# Mutating a minibinder against a bacterial transglycosylase SLT domain protein

The target is a bacterial transglycosylase SLT domain-containing protein.

Target sequence: MATWGLVVLAVLLLFDRAPGEQGAESAAEADPVEAARPAVTAALVDHLRSRNGSLSGEEQRRVVEAVLRSSRRHALDPYLVTAVLLVESDARPWAESGKGAIGLMQVMPHMAEKLPLAGNLATIESNVEAGCYILADNIRRLGEAQGISSYFWGRHIRGDAYLEKVERARERVRDSSPS

Starting binder: MPLTPAERRLERVYRETMAQAGFPPAETLRLFDRILREQGPAVRAYLREGNEDALYERVLQVASRRGERTGREADALRFYFLVAARRVRRELQA

In silico complex, binder last:
């Protein structure tokens, strides 16, 4: 405990640059989302290959960056975000459902209308951001298991199959290694 | 070369789809004409055979080539072309 009363002026100047605050954020704490990059990348590449899908190297990089950025922004597990992306679209940015859900995260346009997206929902980055926004809001309201289920079911969760599929994919992503 | 009946249908559906997505009609028509000029054989092959991944990449190349659009804008323009193409293909197979 610092002696606050004796060095108030010096402490105020040092407090603005307090070592503990800097040390806690800058040196020892690796970005856990960035640490997921190798596994997220490997899982994306392996999944595309196994489904006979392909993305250009630039598109693969953009997908990985979008996943990491939106996971960081919304405090989501990047392995979870990747799992939902793979389950929803097989990593195809051009995916469209029969009911009009679009893109990597299969977002309904009406769900995105009031979201602060930087671009059209059909872009890689805006689609992932919209999906992460919705997923994070679900999890905040309902807890993780029900929040994940609600991504598919909406208000009336009717079974565990979606959650189980996502969690299985999440485990595969977490266990992926660059080859 | 004149458009095939399937390509005329694609033009109509694409125009409608892009209008609903909020894109200007003149830009929509210019892009459509350029896609068919540069990738017409790939579009025709898709309408017959359905290889969507191959068409996706070729349309991206056309949408991006001008250097006037970000990759994000090209994503959206390409996506809505594929939406229209899927709809036409479903109609042809119905």
């Amino acid at each position: 405990m610092a002696t606050w009363g004796l060095v108030v002026l010096a402490v105020l100047l040092l407090f603005d640059r307090a070592p503990g605050e800097q040390g806690a954020e800058s040196a020892a704490e690796a970005d856990p989302v960035e640490a997921a990059r190798p596994a997220v990348t490997a899982a994306l590449v392996d999944h595309l290959r196994s489904r006979n899908g392909s993305l250009s190297g630039e598109e693969q990089r953009r997908v990985v960056e979008a996943v990491l950025r939106s996971s960081r922004r919304h405090a989501l597990d990047p392995y979870l975000v990747t799992a939902v992306l793979l389950v929803e679209s097989d990593a195809r940015p051009w995916a469209e459902s029969g009911k009009g859900a679009i893109g990597l995260m299969q977002v309904m346009p009406h769900m995105a209308e009031k979201l602060p997206l930087a671009g059209n929902l059909a872009t890689i980055e805006s689609n992932v951001e919209a999906g992460c926004y919705i997923l994070a809001d679900n999890i905040r309201r309902l807890g993780e298991a029900q929040g994940i289920s609600s991504y598919f079911w909406g208000r009336h969760i009717r079974g565990d199959a979606y959650l189980e599929k996502v969690e299985r994919a999440r485990e595969r992503v977490r266990d992926s290694s660059p080859s | 070369m004149p458009l095939t009946p399937a390509e005329r249908r694609l033009e109509r559906v694409y125009r409608e789809t892009m209008a609903q997505a909020g894109f200007p009609p003149a830009e929509t028509l210019r892009l459509f004409d350029r896609i068919l000029r540069e990738q017409g054989p790939a579009v025709r092959a898709y309408l017959r055979e359905g290889n969507e991944d191959a068409l996706y990449e070729r349309v991206l190349q056309v949408a991006s080539r001008r250097g006037e659009r970000t990759g994000r804008e090209a994503d959206a323009l390409r996506f809505y072309f594929l939406v229209a193409a899927r709809r036409v293909r479903r109609e042809l197979q119905a």

All structures here are computed rather than measured, so every effect on binding is a prediction.

1. What do L60A, R78Q and F79I do to the starting binder, our first template? Predicted affinity decreases sharply, and the mutant has no reliable pose. In the template, Phe79 packs against the target's Trp94, Ile102 and Ala122, Arg78 forms a salt bridge with its Glu59, and Leu60 grazes that glutamate. Losing both the ring and the charge may explain the drop.

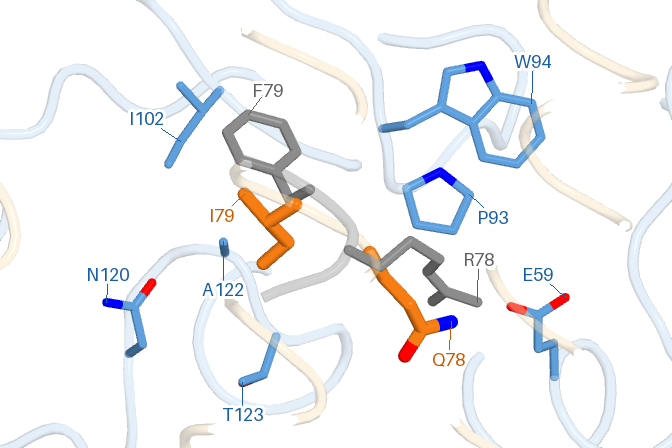
F79I and R78Q near the target's Trp94 and Glu59, with old side chains gray, new ones orange and target residues blue. Each close-up shows one of several predicted models, with close polar atoms joined by dashes; the discussion ignores those that don't recur across predictions.

2. How does the template take E52H, G71R and V83R? The combination is computed to be unfavorable, with an uncertain placement. The template's Glu52 hydrogen-bonds to the target's Trp94, and its Val83 rests against the target's Glu96. Gly71 lies just beside the target's Arg62, where another arginine could be repelled.

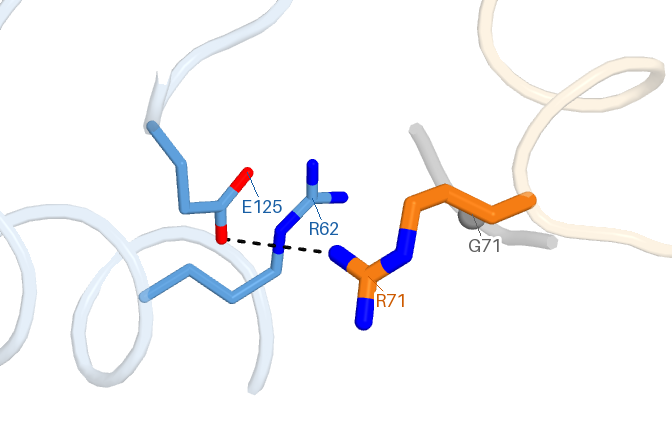
G71R with the target's Arg62 and Glu125.

3. What about Y56N, R72Y and V83L? Predicted affinity decreases, and no convincing complex emerges. The binder's Tyr56 normally hydrogen-bonds to the target's Glu59 and packs on its Trp94, a span asparagine may be too short to cover. Tyrosine at 72 also cannot keep the arginine's salt bridge with the target's Glu125.

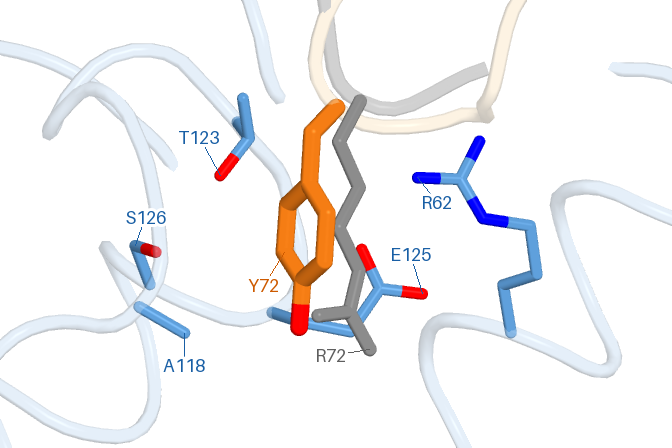
R72Y with the target's Arg62, Thr123 and Glu125.

4. What happens with R30A, Y56F and F79Y? The set is computed to be strongly unfavorable, leaving the pose unresolved. The binder's Arg30 has no steady target contact, which points to the aromatic swaps. One removes the hydroxyl that bonds to the target's Glu59; the other adds a hydroxyl to a ring in largely nonpolar surroundings.

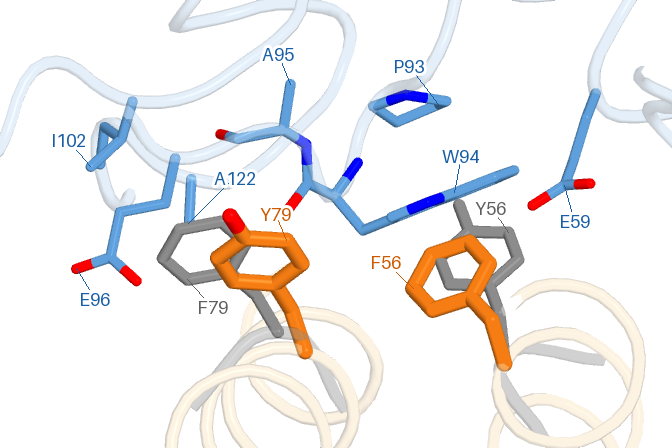
F79Y and Y56F among the target's Glu59, Trp94, Ile102 and Ala122.

5. How do D53P, A76V and R78K fare? Predicted affinity increases greatly, and this mutant becomes the template. Position 53 trades a salt bridge with the target's Arg92 for a backbone hydrogen bond to its Ser54, while still packing on its Trp94. Val76 keeps alanine's contact with the target's Asn120, and Lys78 preserves the bridge to its Glu59. Elsewhere, the binder's Glu57 gains contact with the target's Ser54, while Tyr80 loses contact with the target's Ala122. Rigid proline may help seat the third helix, though no mutation can take the credit alone.

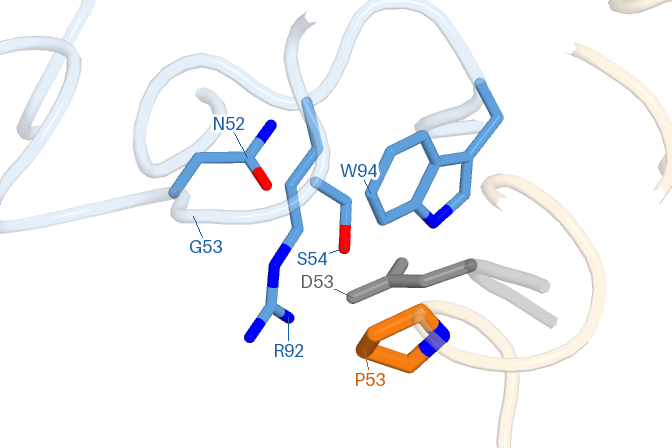
D53P with the target's Ser54, Arg92 and Trp94.

6. Where do E57L, L82T and R86E lead? Predicted affinity decreases steeply, with no dependable pose. The template's Arg86 hydrogen-bonds to the backbone of the target's Trp94 and pairs with its Glu96, so reversing the charge probably brings repulsion. Leucine at 57 cannot keep glutamate's hydrogen bond to the target's Ser54, and threonine puts a polar group where Leu82 meets the target's Trp94.

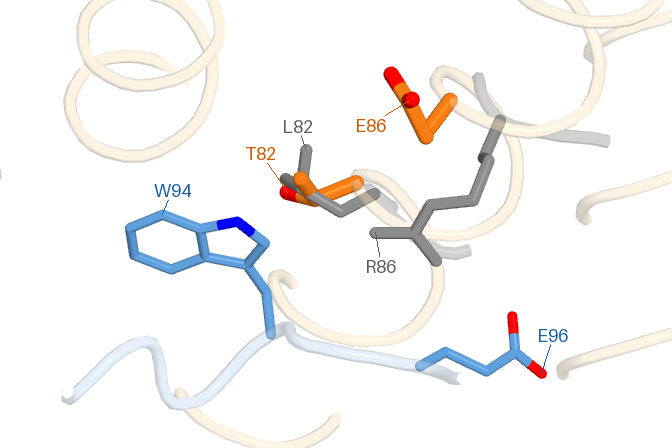
R86E and L82T with the target's Trp94 and Glu96.

7. What is the effect of L60K, D75E and V76I? They are computed to be highly unfavorable, and the placement is unclear. The template's Asp75 forms a salt bridge with the target's Arg62 and a hydrogen bond to the backbone of its Ile124. An extra methylene could spoil that geometry, and isoleucine at 76 may crowd the target's Asn120.

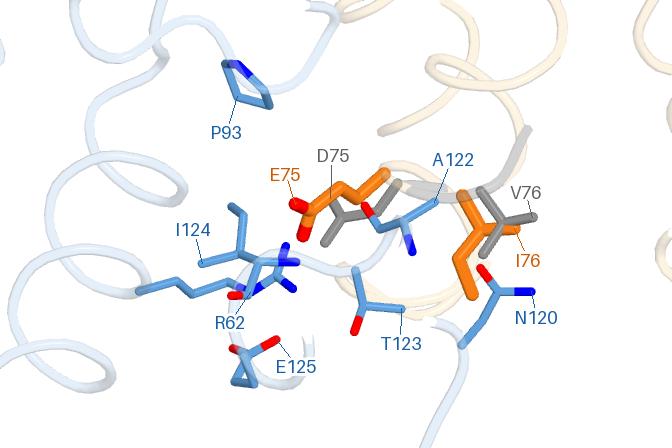
D75E and V76I with the target's Arg62, Asn120 and Ile124.

8. And E52D, Y56W and L82T? There is a large decrease in predicted affinity, and the mutant finds no clear pose. All three positions pack on the target's Trp94 in the template. Aspartate may fall short of the hydrogen bond Glu52 makes there, while tryptophan is bulkier than Tyr56 and lacks its hydroxyl.

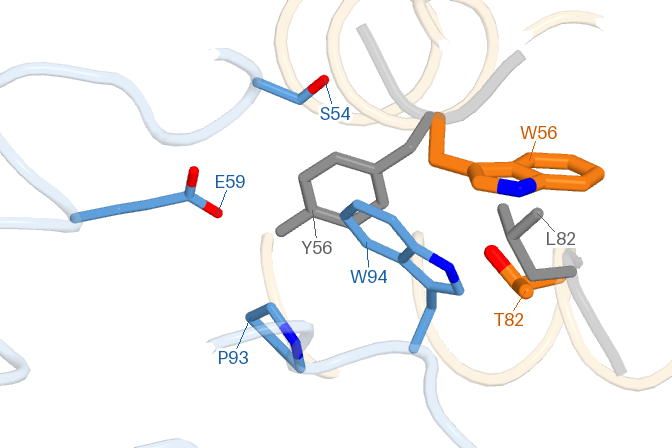
Y56W and L82T with the target's Glu59, Pro93 and Trp94.

9. What comes of P53D, Y56F and F79Y? The result is computed to be very unfavorable, without a trustworthy pose. This undoes the proline whose backbone bonds to the target's Ser54 and repeats the aromatic swaps of mutant 4. Two poor results suggest that hydroxyl placement matters, although the swaps are never separated.

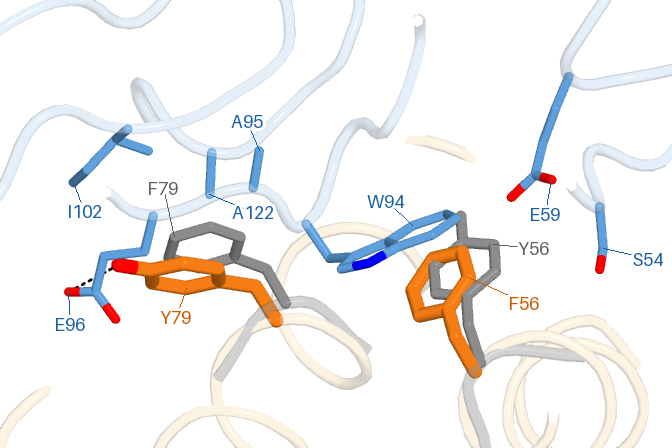
F79Y and Y56F with the target's Glu59, Trp94 and Ile102.

10. How does the binder respond to A21G, Y56I and L82N? Predicted affinity decreases markedly, and the pose changes. Ile56 makes no steady contact where tyrosine held the target's Glu59 and Trp94. Asn82 leaves that tryptophan and only brushes the target's Glu96. The backbone of Gly21 now hydrogen-bonds to the target's Arg62, apparently too little to compensate.

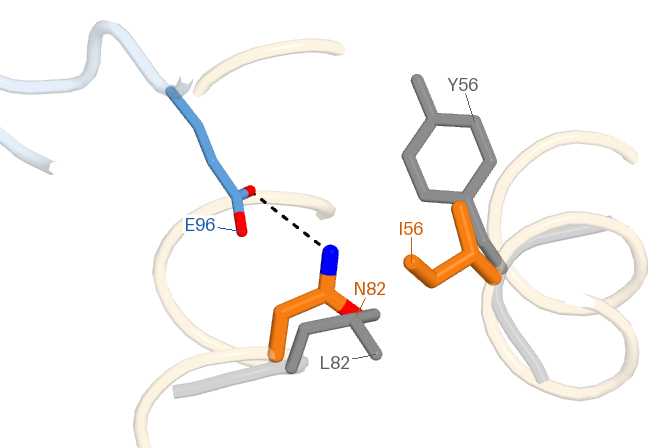
Y56I and L82N with the target's Glu96.

11. What do E57Q, D75N and V76F bring? The computed effect is strongly unfavorable, with no reliable docking. Asparagine resembles Asp75 in shape but cannot form its salt bridge with the target's Arg62. Phenylalanine may also be too large for valine's place against the target's Asn120.

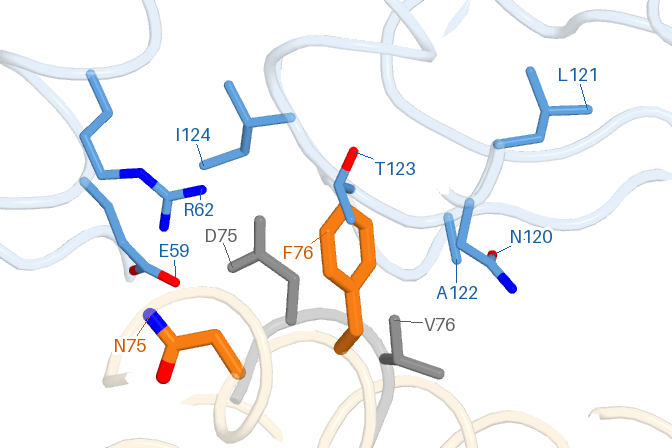
D75N and V76F with the target's Arg62, Asn120 and Thr123.

12. What follows from Y56E, L60Q and R86W? Predicted affinity decreases substantially, and the binding position is uncertain. Glutamate at 56 would face the target's Glu59, plausibly turning a hydrogen bond into repulsion. Tryptophan at 86 lacks the charge that pairs arginine with the target's Glu96.

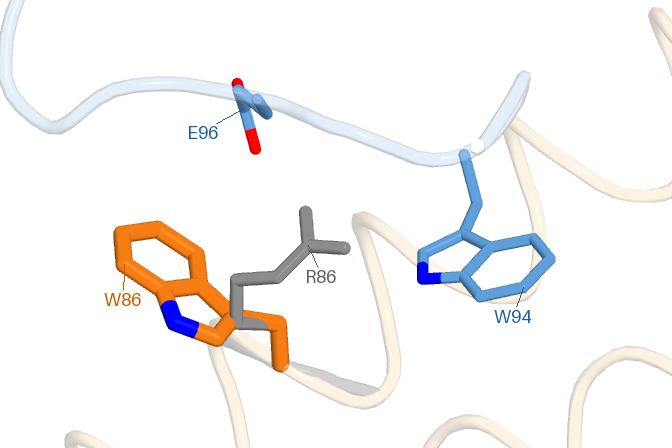
R86W with the target's Trp94 and Glu96.

13. How do E11R, G71A and L82V compare with the template? They are computed to be favorable, and all three are carried forward. Val82 packs on the target's Trp94 as leucine did. Valine is shaped like the threonine tried earlier, hinting that nonpolar character matters more here than length. Ala71 swaps glycine's backbone hydrogen bond to the target's Arg62 for a light touch, and position 11 has no steady contact before or after. The contacts do not explain the gain, though alanine may stabilize the helix.

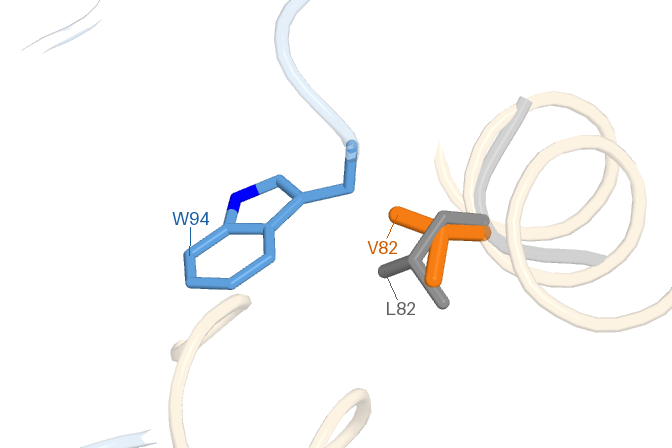
L82V with the target's Trp94.

14. What about E52I, F79S and V83K? Predicted affinity decreases heavily, and no firm pose remains. Serine probably leaves a gap where Phe79 meets the target's Trp94, Ile102 and Ala122, and isoleucine cannot make Glu52's hydrogen bond. Lysine at 83 might pair with the target's Glu96, but nothing shows that it does.

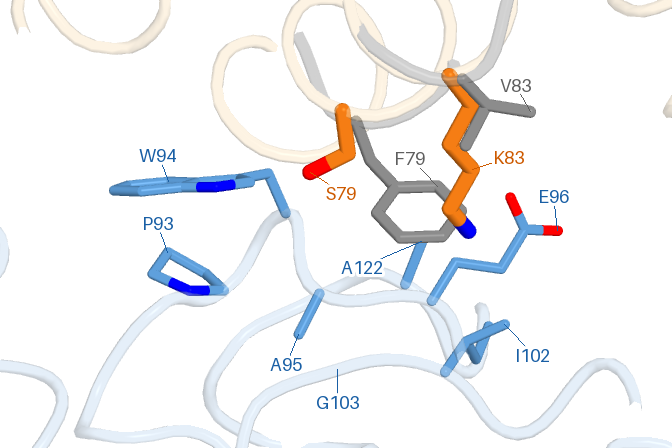
F79S and V83K with the target's Trp94, Glu96 and Ile102.

15. What happens with V13L, P24D and R72P? Predicted affinity increases, making this the new template. Positions 13 and 24 have no steady target contact in either design. Pro72 keeps the packing on the target's Thr123 and loses the salt bridge to its Glu125, but also removes a positive charge near its Arg62. That relief may help, though mutant 3 removed the charge too, so proline's compact, rigid shape or the other mutations could matter.

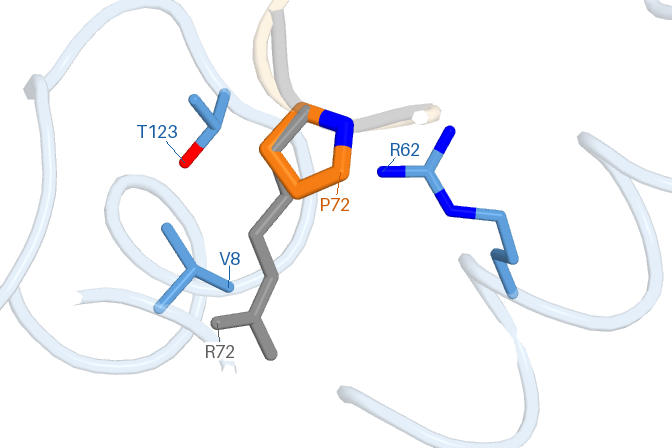
R72P with the target's Arg62 and Thr123.

16. What is the outcome of G22N, E73T and V76E? The trio is computed to be very unfavorable, and its pose is doubtful. The binder's Gly22 and Glu73 make no steady target contact, leaving position 76 as the likeliest cause. A longer, charged side chain may fit poorly against the target's Asn120.

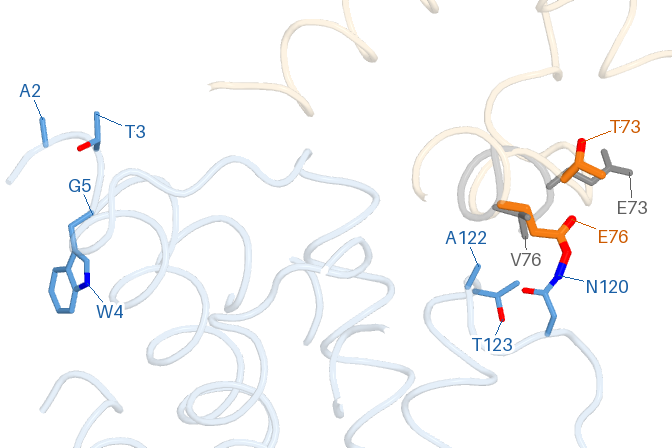
V76E and E73T with the target's Asn120, Ala122 and Thr123.

17. How do E57Q, D75S and F79K turn out? Predicted affinity decreases sharply as the binder adopts another pose. Ser75 abandons the target's Arg62, Thr123 and Ile124 to hydrogen-bond with its Glu96. Lys79 leaves phenylalanine's nonpolar site for the target's Glu96 and Ser97 backbone, and Gln57 loses the target's Ser54. The new polar contacts seem a poor substitute for the old anchors.

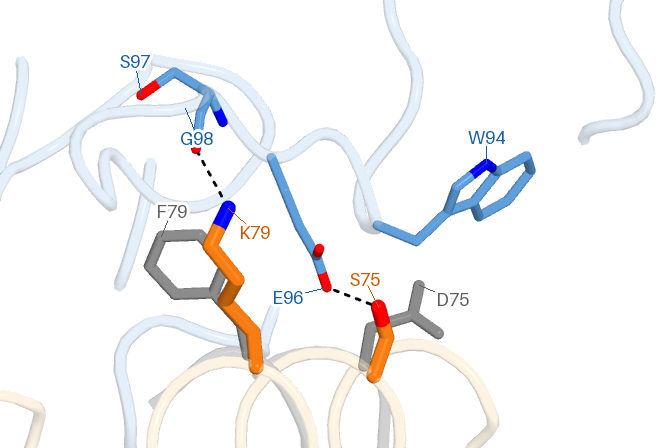
F79K and D75S with the target's Trp94, Glu96 and Ser97.

The best design is mutant 15, which combines E11R, V13L, P24D, D53P, G71A, R72P, A76V, R78K and L82V. Its modeled interface is confident, and its predicted affinity is far above that of the starting binder.

Final binder: MPLTPAERRLRRLYRETMAQAGFDPAETLRLFDRILREQGPAVRAYLREGNEPALYERVLQVASRRGERTAPEADVLKFYFVVAARRVRRELQA

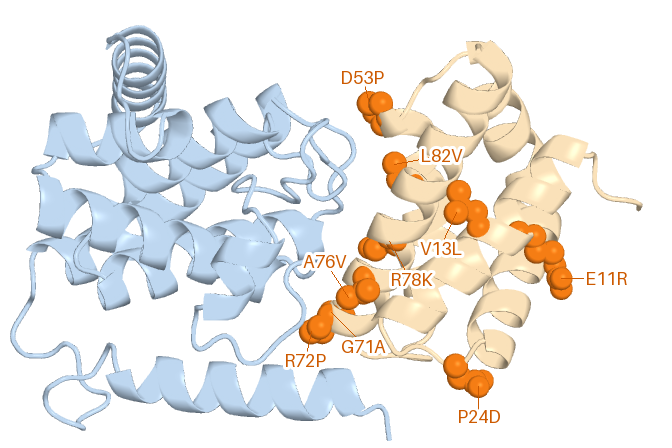
The final complex, with the target pale blue, the binder pale orange and side chains that differ from the start as orange spheres.

So what does this target want? The predictions favor a binder whose third and fourth helices surround the target's Trp94. Glu52 hydrogen-bonds to it, while Pro53, Tyr56, Phe79 and a nonpolar Val82 pack against it. Tyrosine at 56 also offers a hydroxyl to the target's Glu59, and phenylalanine at 79 reaches the target's Ile102 and Ala122.

Around this core, the models favor matched charges: the binder's Asp75 with the target's Arg62, Lys78 with the target's Glu59, and Arg86 with the target's Glu96. Compact side chains appear to suit binder positions 71, 72 and 76, and valine is retained at 83.

The predictions discourage replacing the binder's Tyr56, Asp75, Phe79 or Arg86, even with close relatives, making position 82 polar, or going beyond valine in size at 76. Because mutations always come in groups, each of these preferences is an inference.